# Side-chain swaps in a minibinder against a bacterial tautomerase

The starting design was a 94-residue minibinder that sat against its target, a bacterial tautomerase, mainly through a strand and a helix.

Target sequence: MPIITVEIFPGRTNDQKRRIAKRLTDSMVEICGAKPQAVHVLFTEVDPTDWAVAGELCSDRASEPAKSG

Starting design: QDHPYILSAETAARIERRDGKAYLTLRLTVDDVDGNRFAIFILERLTEASLEAGRRGDLNSGYPTPRQMAEQIARVALDIARKMVDEMRRAAQQ

Modelled complex:
């Protein structure tokens, strides 16, 4: 039973989720021989205030110009 | 790999064992040029045939090795990431 978790910022529409889930399901059937009904796709929407990279919250970066170090 | 709107994409894969069962875990993490982040985590139970093919280095057994599975799944995950980024940019233009 393949389990796929997609962690992403909020904002995907249901239609976008349906297309992503179908593509992932079809791929697991092809690659791993899974039955479609055995493929689980979970969407975990993570608020930018709950996601940090290199010690910086993603929400803090949205208020600054994109600038590399 | 070369996508105009993906800033970085990183993959990590490993085999985890629990209660005599083996699982392939794969994580793809993507940052795009617009500051969006997302990750795709895949957990797949490995068959004994695939594990045996991997131990023998037998790429022609008829069963994918754990390495072959990881490579194929990573390619699919990256392709999905590219499509997601394209869709997010198209939607932002609307």
């Amino acid at each position: 039973m393949p389990i796929i978790t997609v962690e992403i910022f909020p904002g995907r529409t249901n239609d976008q989720k349906r297309r992503i889930a179908k593509r992932l399901t079809d791929s697991m059937v092809e690659i791993c021989g899974a039955k479609p009904q055995a493929v689980h796709v979970l969407f975990t929407e993570v608020d930018p205030t709950d996601w940090a990279v290199a010690g910086e919250l993603c929400s803090d970066r949205a208020s600054e110009p994109a600038k590399s170090g | 790999q070369d996508h105009p709107y993906i800033l970085s994409a990183e993959t990590a894969a490993r085999i985890e064992r629990r209660d005599g069962k083996a699982y392939l875990t794969l994580r793809l993490t993507v940052d795009d040029v617009d500051g969006n982040r997302f990750a795709i985590f895949i957990l797949e139970r490995l068959t004994e045939a695939s594990l045996e093919a991997g131990r023998r280095g037998d790429l022609n057994s008829g069963y994918p090795t754990p390495r072959q599975m990881a490579e194929q799944i990573a390619r699919v995950a990256l392709d999905i990431a590219r499509k997601m980024v394209d869709e997010m940019r198209r939607a932002a233009q609307q």

All complexes described here were computer models, and the binding outcomes were predicted from them, not measured.

Binder strand 3 paired with a target strand, with backbone hydrogen bonds from Ala39, Phe41 and Leu43 to target Glu7, Thr5 and Ile3, respectively. Binder helix 2 lay along the target's helical face from Arg19 to Ile31. Salt bridges joined binder Arg27 to target Glu7 and binder Glu87 to target Arg19.

Each swap was made in the best binder so far, called the parent, and judged against it.

## 1. p.Met84Leu

Met84, on binder helix 2, rested against target Ile20. The predicted call for leucine here was no real change in binding. Leu84 still met Ile20, suggesting that either hydrophobic side chain could serve. Elsewhere, binder Arg27 lost its bridge to target Glu7, and binder Arg37 its contact with target Cys58. The parent was kept.

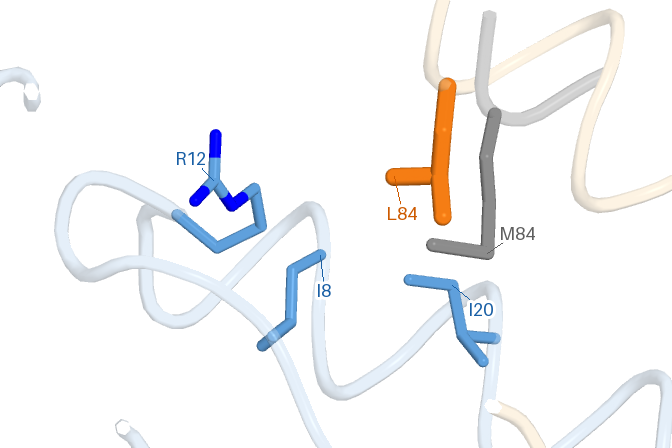
Binder swap p.Met84Leu, with the old side chain in gray, the new one in orange, and target Ile8, Arg12 and Ile20 in blue. These views use one predicted model apiece and draw its polar contacts as dashes; some don't hold up in repeat predictions, and the text doesn't count them.

## 2. p.Phe38Val

Phe38, on binder strand 3, lay against target Ile8. With valine in its place, predicted affinity decreased relative to the parent. The variant could not be placed reliably on the target, so its contacts were unknown. Valine may have been too small to cover the nonpolar surface that the ring had reached.

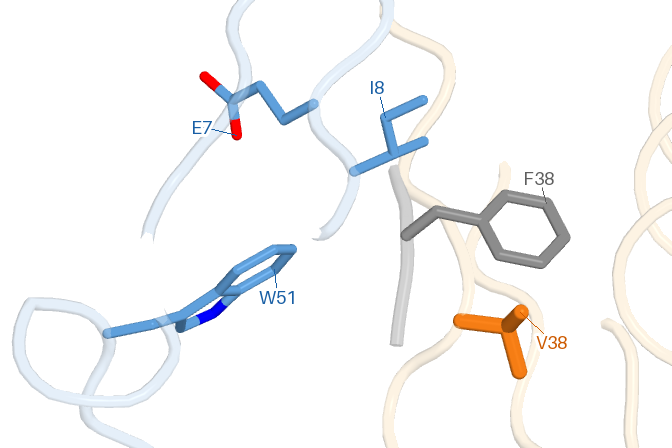
Binder swap p.Phe38Val beside target Glu7, Ile8 and Trp51.

## 3. p.Asn36Leu

Asn36, also on binder strand 3, had no stable contact with the target. Modelled engagement waned sharply in the leucine variant. No dependable binding arrangement emerged, and the contacts did not explain the loss. Asparagine can adopt backbone shapes and make local hydrogen bonds that leucine handles poorly, so it may have supported the binder's own structure.

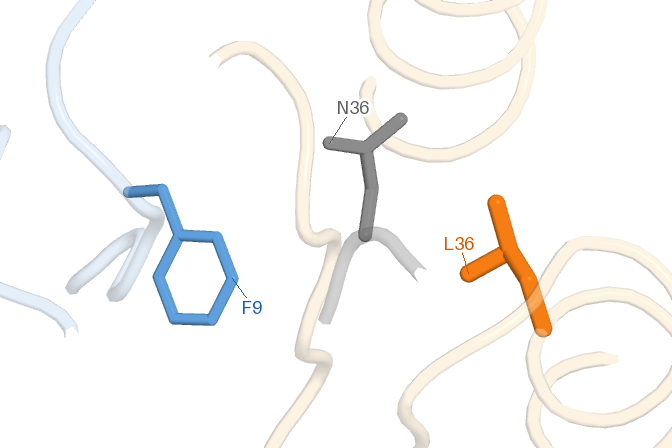
Binder swap p.Asn36Leu near target Phe9, with the variant overlaid on the parent's pose.

## 4. p.Phe38Arg

This swap replaced the binder ring next to target Ile8 with a long, positively charged side chain. Basically, it pushed predicted binding downward. Arg38 still reached Ile8, but its charge sat near target Arg12, and the bridge from binder Arg27 to target Glu7 disappeared. Repulsion probably contributed. Together with the valine result, this suggested that the site preferred a side chain both large and nonpolar.

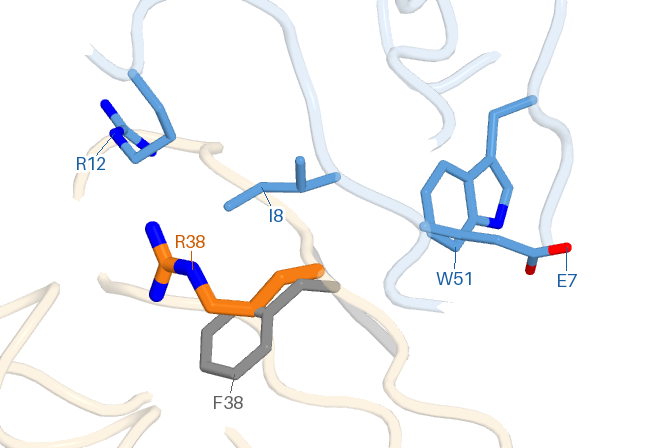
Binder swap p.Phe38Arg with target Glu7, Ile8, Arg12 and Trp51.

## 5. p.Ile42Met

Ile42, on binder strand 3, nestled against target Ile4. The read on methionine was a probable loss in computed affinity. Met42 touched both Ile4 and target Met28, while binder Lys83 lost contact with target Arg23. The added reach brought no benefit, perhaps because a flexible side chain supported the paired strand less well than a beta-branched one, which forks close to the backbone.

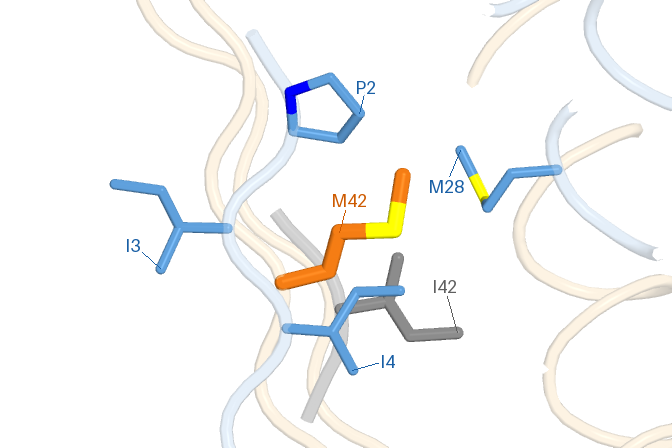
Binder swap p.Ile42Met among target Pro2, Ile3, Ile4 and Met28.

## 6. p.Met69Arg

Met69, on binder helix 2, made no lasting target contact. Arginine yielded a binder predicted to grip about as firmly as the parent. Arg69 formed a hydrogen bond to the backbone of target Cys32, while binder Arg37 no longer met target Cys58. The new bond may have done little more than replace bonds to water. The starting design remained the parent.

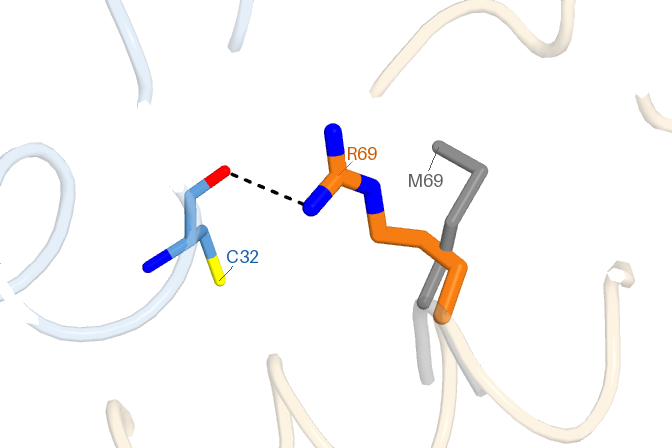
Binder swap p.Met69Arg near target Cys32, with the parent overlaid on the variant's pose.

## 7. p.Lys83Phe

Lys83, on binder helix 2, leaned against target Arg23. The predicted call for phenylalanine was greatly enhanced binding. Phe83 settled against target Arg19, Ile20 and Arg23. Binder Arg75 and Ile80 also gained contacts with target Ile31 and Ile20, respectively, although binder Arg37 lost target Cys58.

The ring probably suited a patch formed by isoleucine and the hydrocarbon stems of the arginines, and the swap also removed a positive charge from a positive neighbourhood. This variant became the parent.

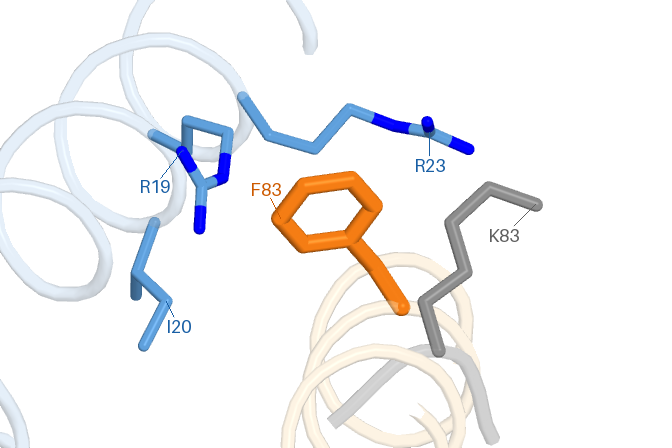
Binder swap p.Lys83Phe with target Arg19, Ile20 and Arg23.

## 8. p.Phe41Thr

In the parent, Phe41 of binder strand 3 made a backbone hydrogen bond with target Thr5. Following the swap to threonine, predicted affinity increased. Thr41 kept that bond, and a salt bridge appeared elsewhere, between binder Asp31 and target Arg61. Threonine favors strand geometry and may have steadied the pairing, though the local contacts alone did not explain the gain. The swap was carried forward alongside Phe83.

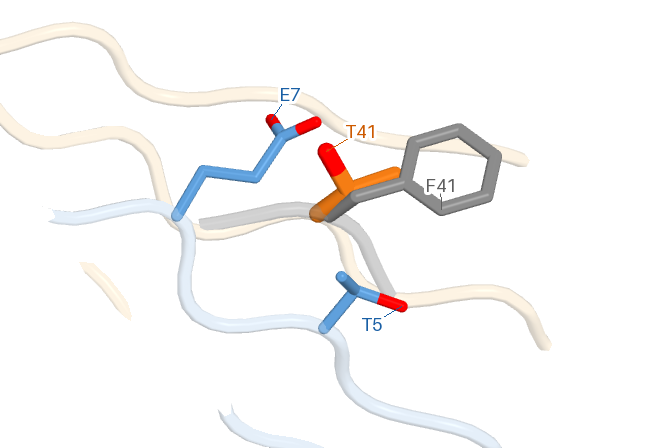
Binder swap p.Phe41Thr beside target Thr5 and Glu7.

## 9. p.Arg37Lys

Arg37, on binder strand 3, lay across target Phe9, Trp51 and Val53, close to the like charge of target Arg61. Modelled engagement persisted essentially unchanged with lysine. Lys37 kept the aromatic contacts, traded Val53 for target Cys58, and no longer had its charge close to Arg61. Its hydrocarbon stem probably did much the same job as arginine's. The parent stood.

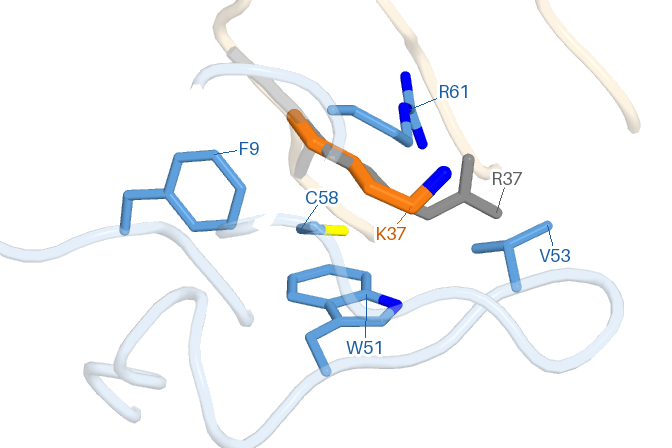
Binder swap p.Arg37Lys with target Phe9, Trp51, Val53, Cys58 and Arg61.

## 10. p.Arg37Pro

The same binder arginine, resting on target Phe9, Trp51 and Val53, was changed to rigid, uncharged proline. This moved predicted binding neither up nor down to any real degree. Pro37 touched target Phe9, Trp51 and Cys58, and binder Asn36 also reached Phe9, but the bridge from binder Asp31 to target Arg61 was lost. Nonpolar contact with the aromatic rings seemed sufficient here. Arg37 was retained.

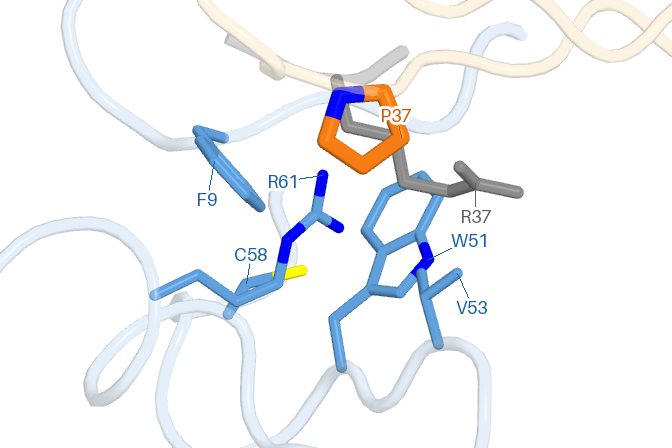
Binder swap p.Arg37Pro among target Phe9, Trp51, Val53, Cys58 and Arg61.

## 11. p.Gln72Met

Gln72, on binder helix 2, contacted target Ile31. The read on methionine was probably no real difference in expected affinity. Met72 kept Ile31 and added target Cys32, but the extra contact may have buried too little surface to matter. The swap was not adopted.

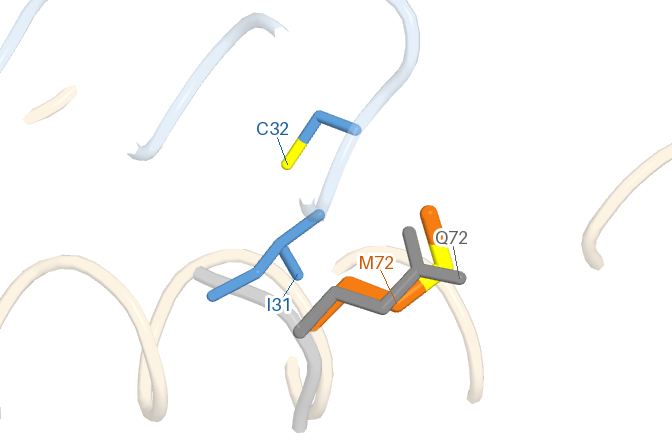
Binder swap p.Gln72Met next to target Ile31 and Cys32.

## 12. p.Arg90Lys

Arg90, near the end of binder helix 2, had no consistent partner on the target. Lysine gave a binder expected to hold on about as firmly as the parent. Lys90 found no partner either, consistent with a charge-preserving swap outside the interface. The parent was unchanged.

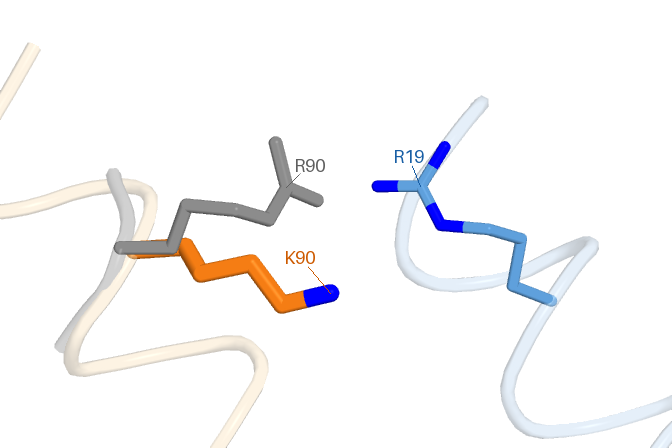
Binder swap p.Arg90Lys shown with target Arg19.

## 13. p.Asp34Glu

Asp34, in a binder loop, only grazed target Glu64. For the longer glutamate, the predicted call was no appreciable effect on binding. Glu34 made no sustained target contact, suggesting that this position contributed little. Aspartate stayed.

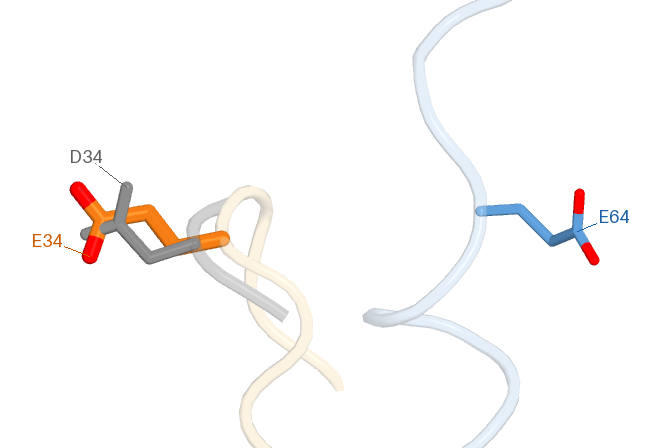
Binder swap p.Asp34Glu shown with target Glu64.

## 14. p.Asp34Arg

This swap reversed the charge of the binder loop residue that brushed target Glu64. Predicted affinity was maintained at about the parent's level. Despite the opposite charges, Arg34 formed no stable contact with Glu64 or any other target residue. The site was probably too exposed or mobile to hold a salt bridge, and the parent was kept.

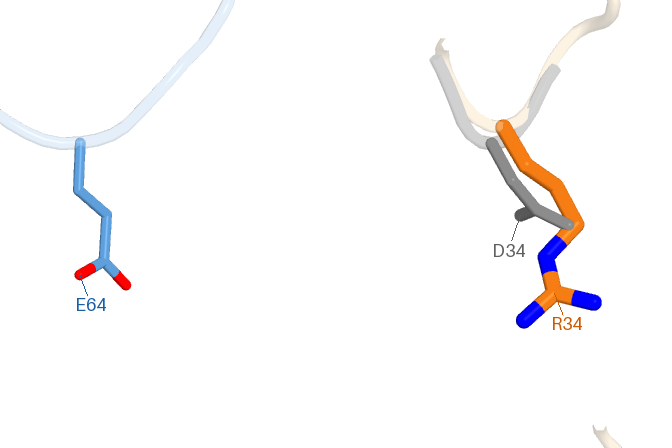
Binder swap p.Asp34Arg shown with target Glu64.

## 15. p.Ile73Val

Ile73, on binder helix 2, made only glancing contact with target Cys32. Computed engagement by the valine variant stayed much the same. Val73 likewise just skimmed Cys32, so the missing carbon had apparently done little at the interface. The swap was not carried forward.

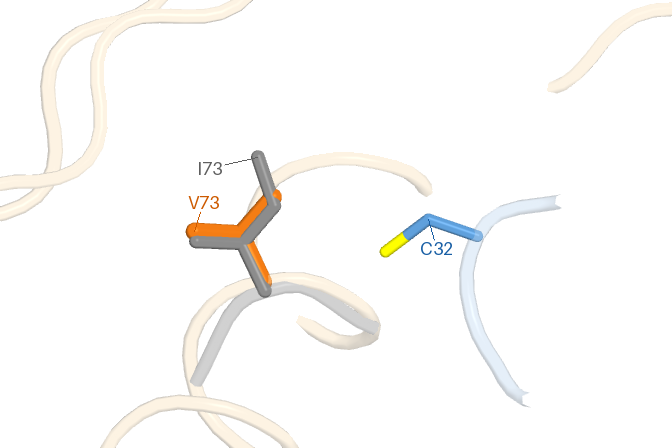
Binder swap p.Ile73Val near target Cys32.

## 16. p.Ile73His

Binder Ile73, still at the fringe of target Cys32, was replaced with histidine. This pushed predicted binding upward. His73 lay against target Met28, while binder Leu43 lost its packing against target Ile3. Aromatic rings often pair well with methionine, and the flat ring probably reached a surface that neither isoleucine nor valine had. This variant became the parent.

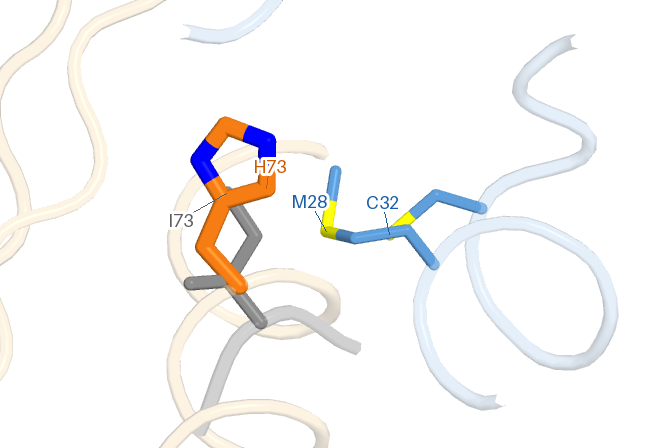
Binder swap p.Ile73His with target Met28 and Cys32.

## 17. p.Arg37Val

In the new parent, binder Arg37 still covered target Phe9, Trp51 and Val53, near target Arg61. The read on valine was probably no real change in modelled affinity. Val37 met target Phe9, Trp51 and Cys58, and binder Met88 lost contact with target Arg12. As with lysine and proline, keeping the aromatic contacts appeared to be enough. The parent stayed.

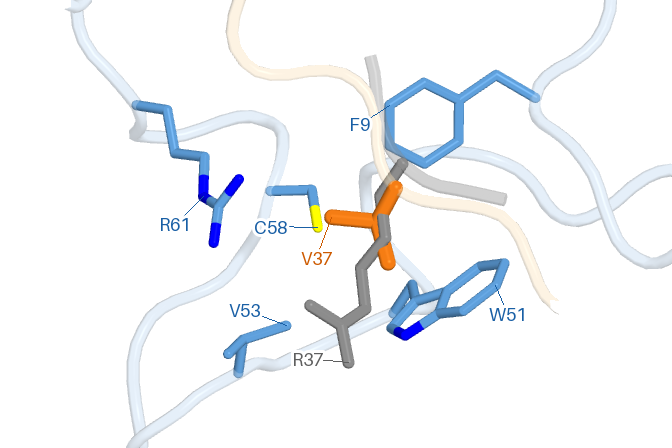
Binder swap p.Arg37Val beside target Phe9, Trp51, Val53, Cys58 and Arg61.

## 18. p.Ile42Val

Binder Ile42 by now touched both Ile4 and Met28 of the target. Valine yielded a binder predicted to grip about as firmly as the parent. Val42 kept Ile4 but gave up Met28. Since methionine had reached Met28 and fared worse, albeit in an earlier parent, beta-branching probably mattered more here than reach. Isoleucine was retained.

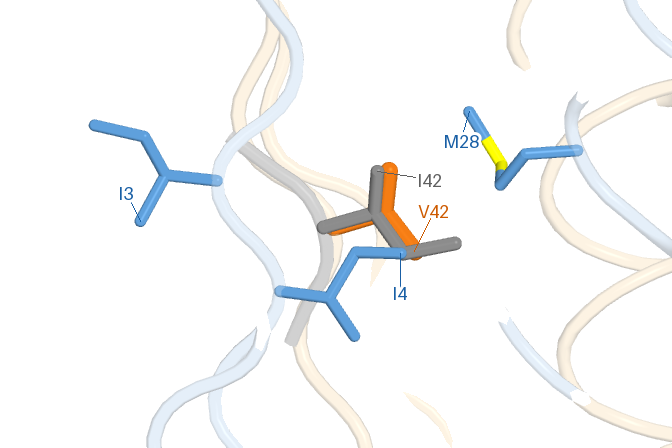
Binder swap p.Ile42Val with target Ile3, Ile4 and Met28.

## The final design

The best design overall was variant 16, which carried p.Lys83Phe, p.Phe41Thr and p.Ile73His. It was predicted to bind far better than the starting design, and its interface was modelled with confidence.

Final sequence: QDHPYILSAETAARIERRDGKAYLTLRLTVDDVDGNRFAITILERLTEASLEAGRRGDLNSGYPTPRQMAEQHARVALDIARFMVDEMRRAAQQ

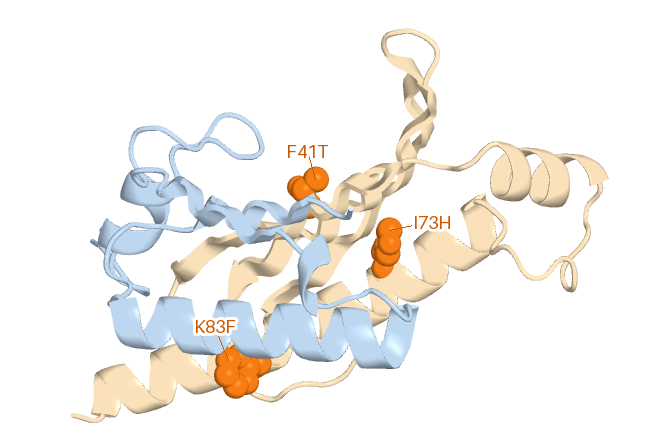
The whole final complex, with the target in pale blue, the binder in pale orange, and the side chains that differ from the start as orange spheres.

## What this target wants from a binder

The predictions favored a binder strand paired with the backbone of target Ile3, Thr5 and Glu7. On that binder strand, they favored threonine over phenylalanine at 41, a beta-branched hydrophobic residue at 42 against target Ile4, and a large nonpolar ring at 38 against target Ile8. Binder position 37 accepted varied side chains, all of which touched target Phe9 and Trp51.

On the binder helix, the largest predicted gain came from an aromatic ring at 83, set among target Arg19, Ile20 and Arg23. Histidine was favored at 73 against target Met28, and either methionine or leucine served at 84. In the final model, binder Arg27, Asp31, Asp79 and Glu87 formed salt bridges with target Glu7, Arg61, Arg23 and Arg19, respectively, though no variant tested these directly.

The predictions argued against valine or arginine at binder position 38, methionine at 42, and above all leucine in place of Asn36, even though that asparagine had no steady hold on the target. The swaps tried at binder positions 34, 69, 72 and 90 made little predicted difference, even where they added a contact.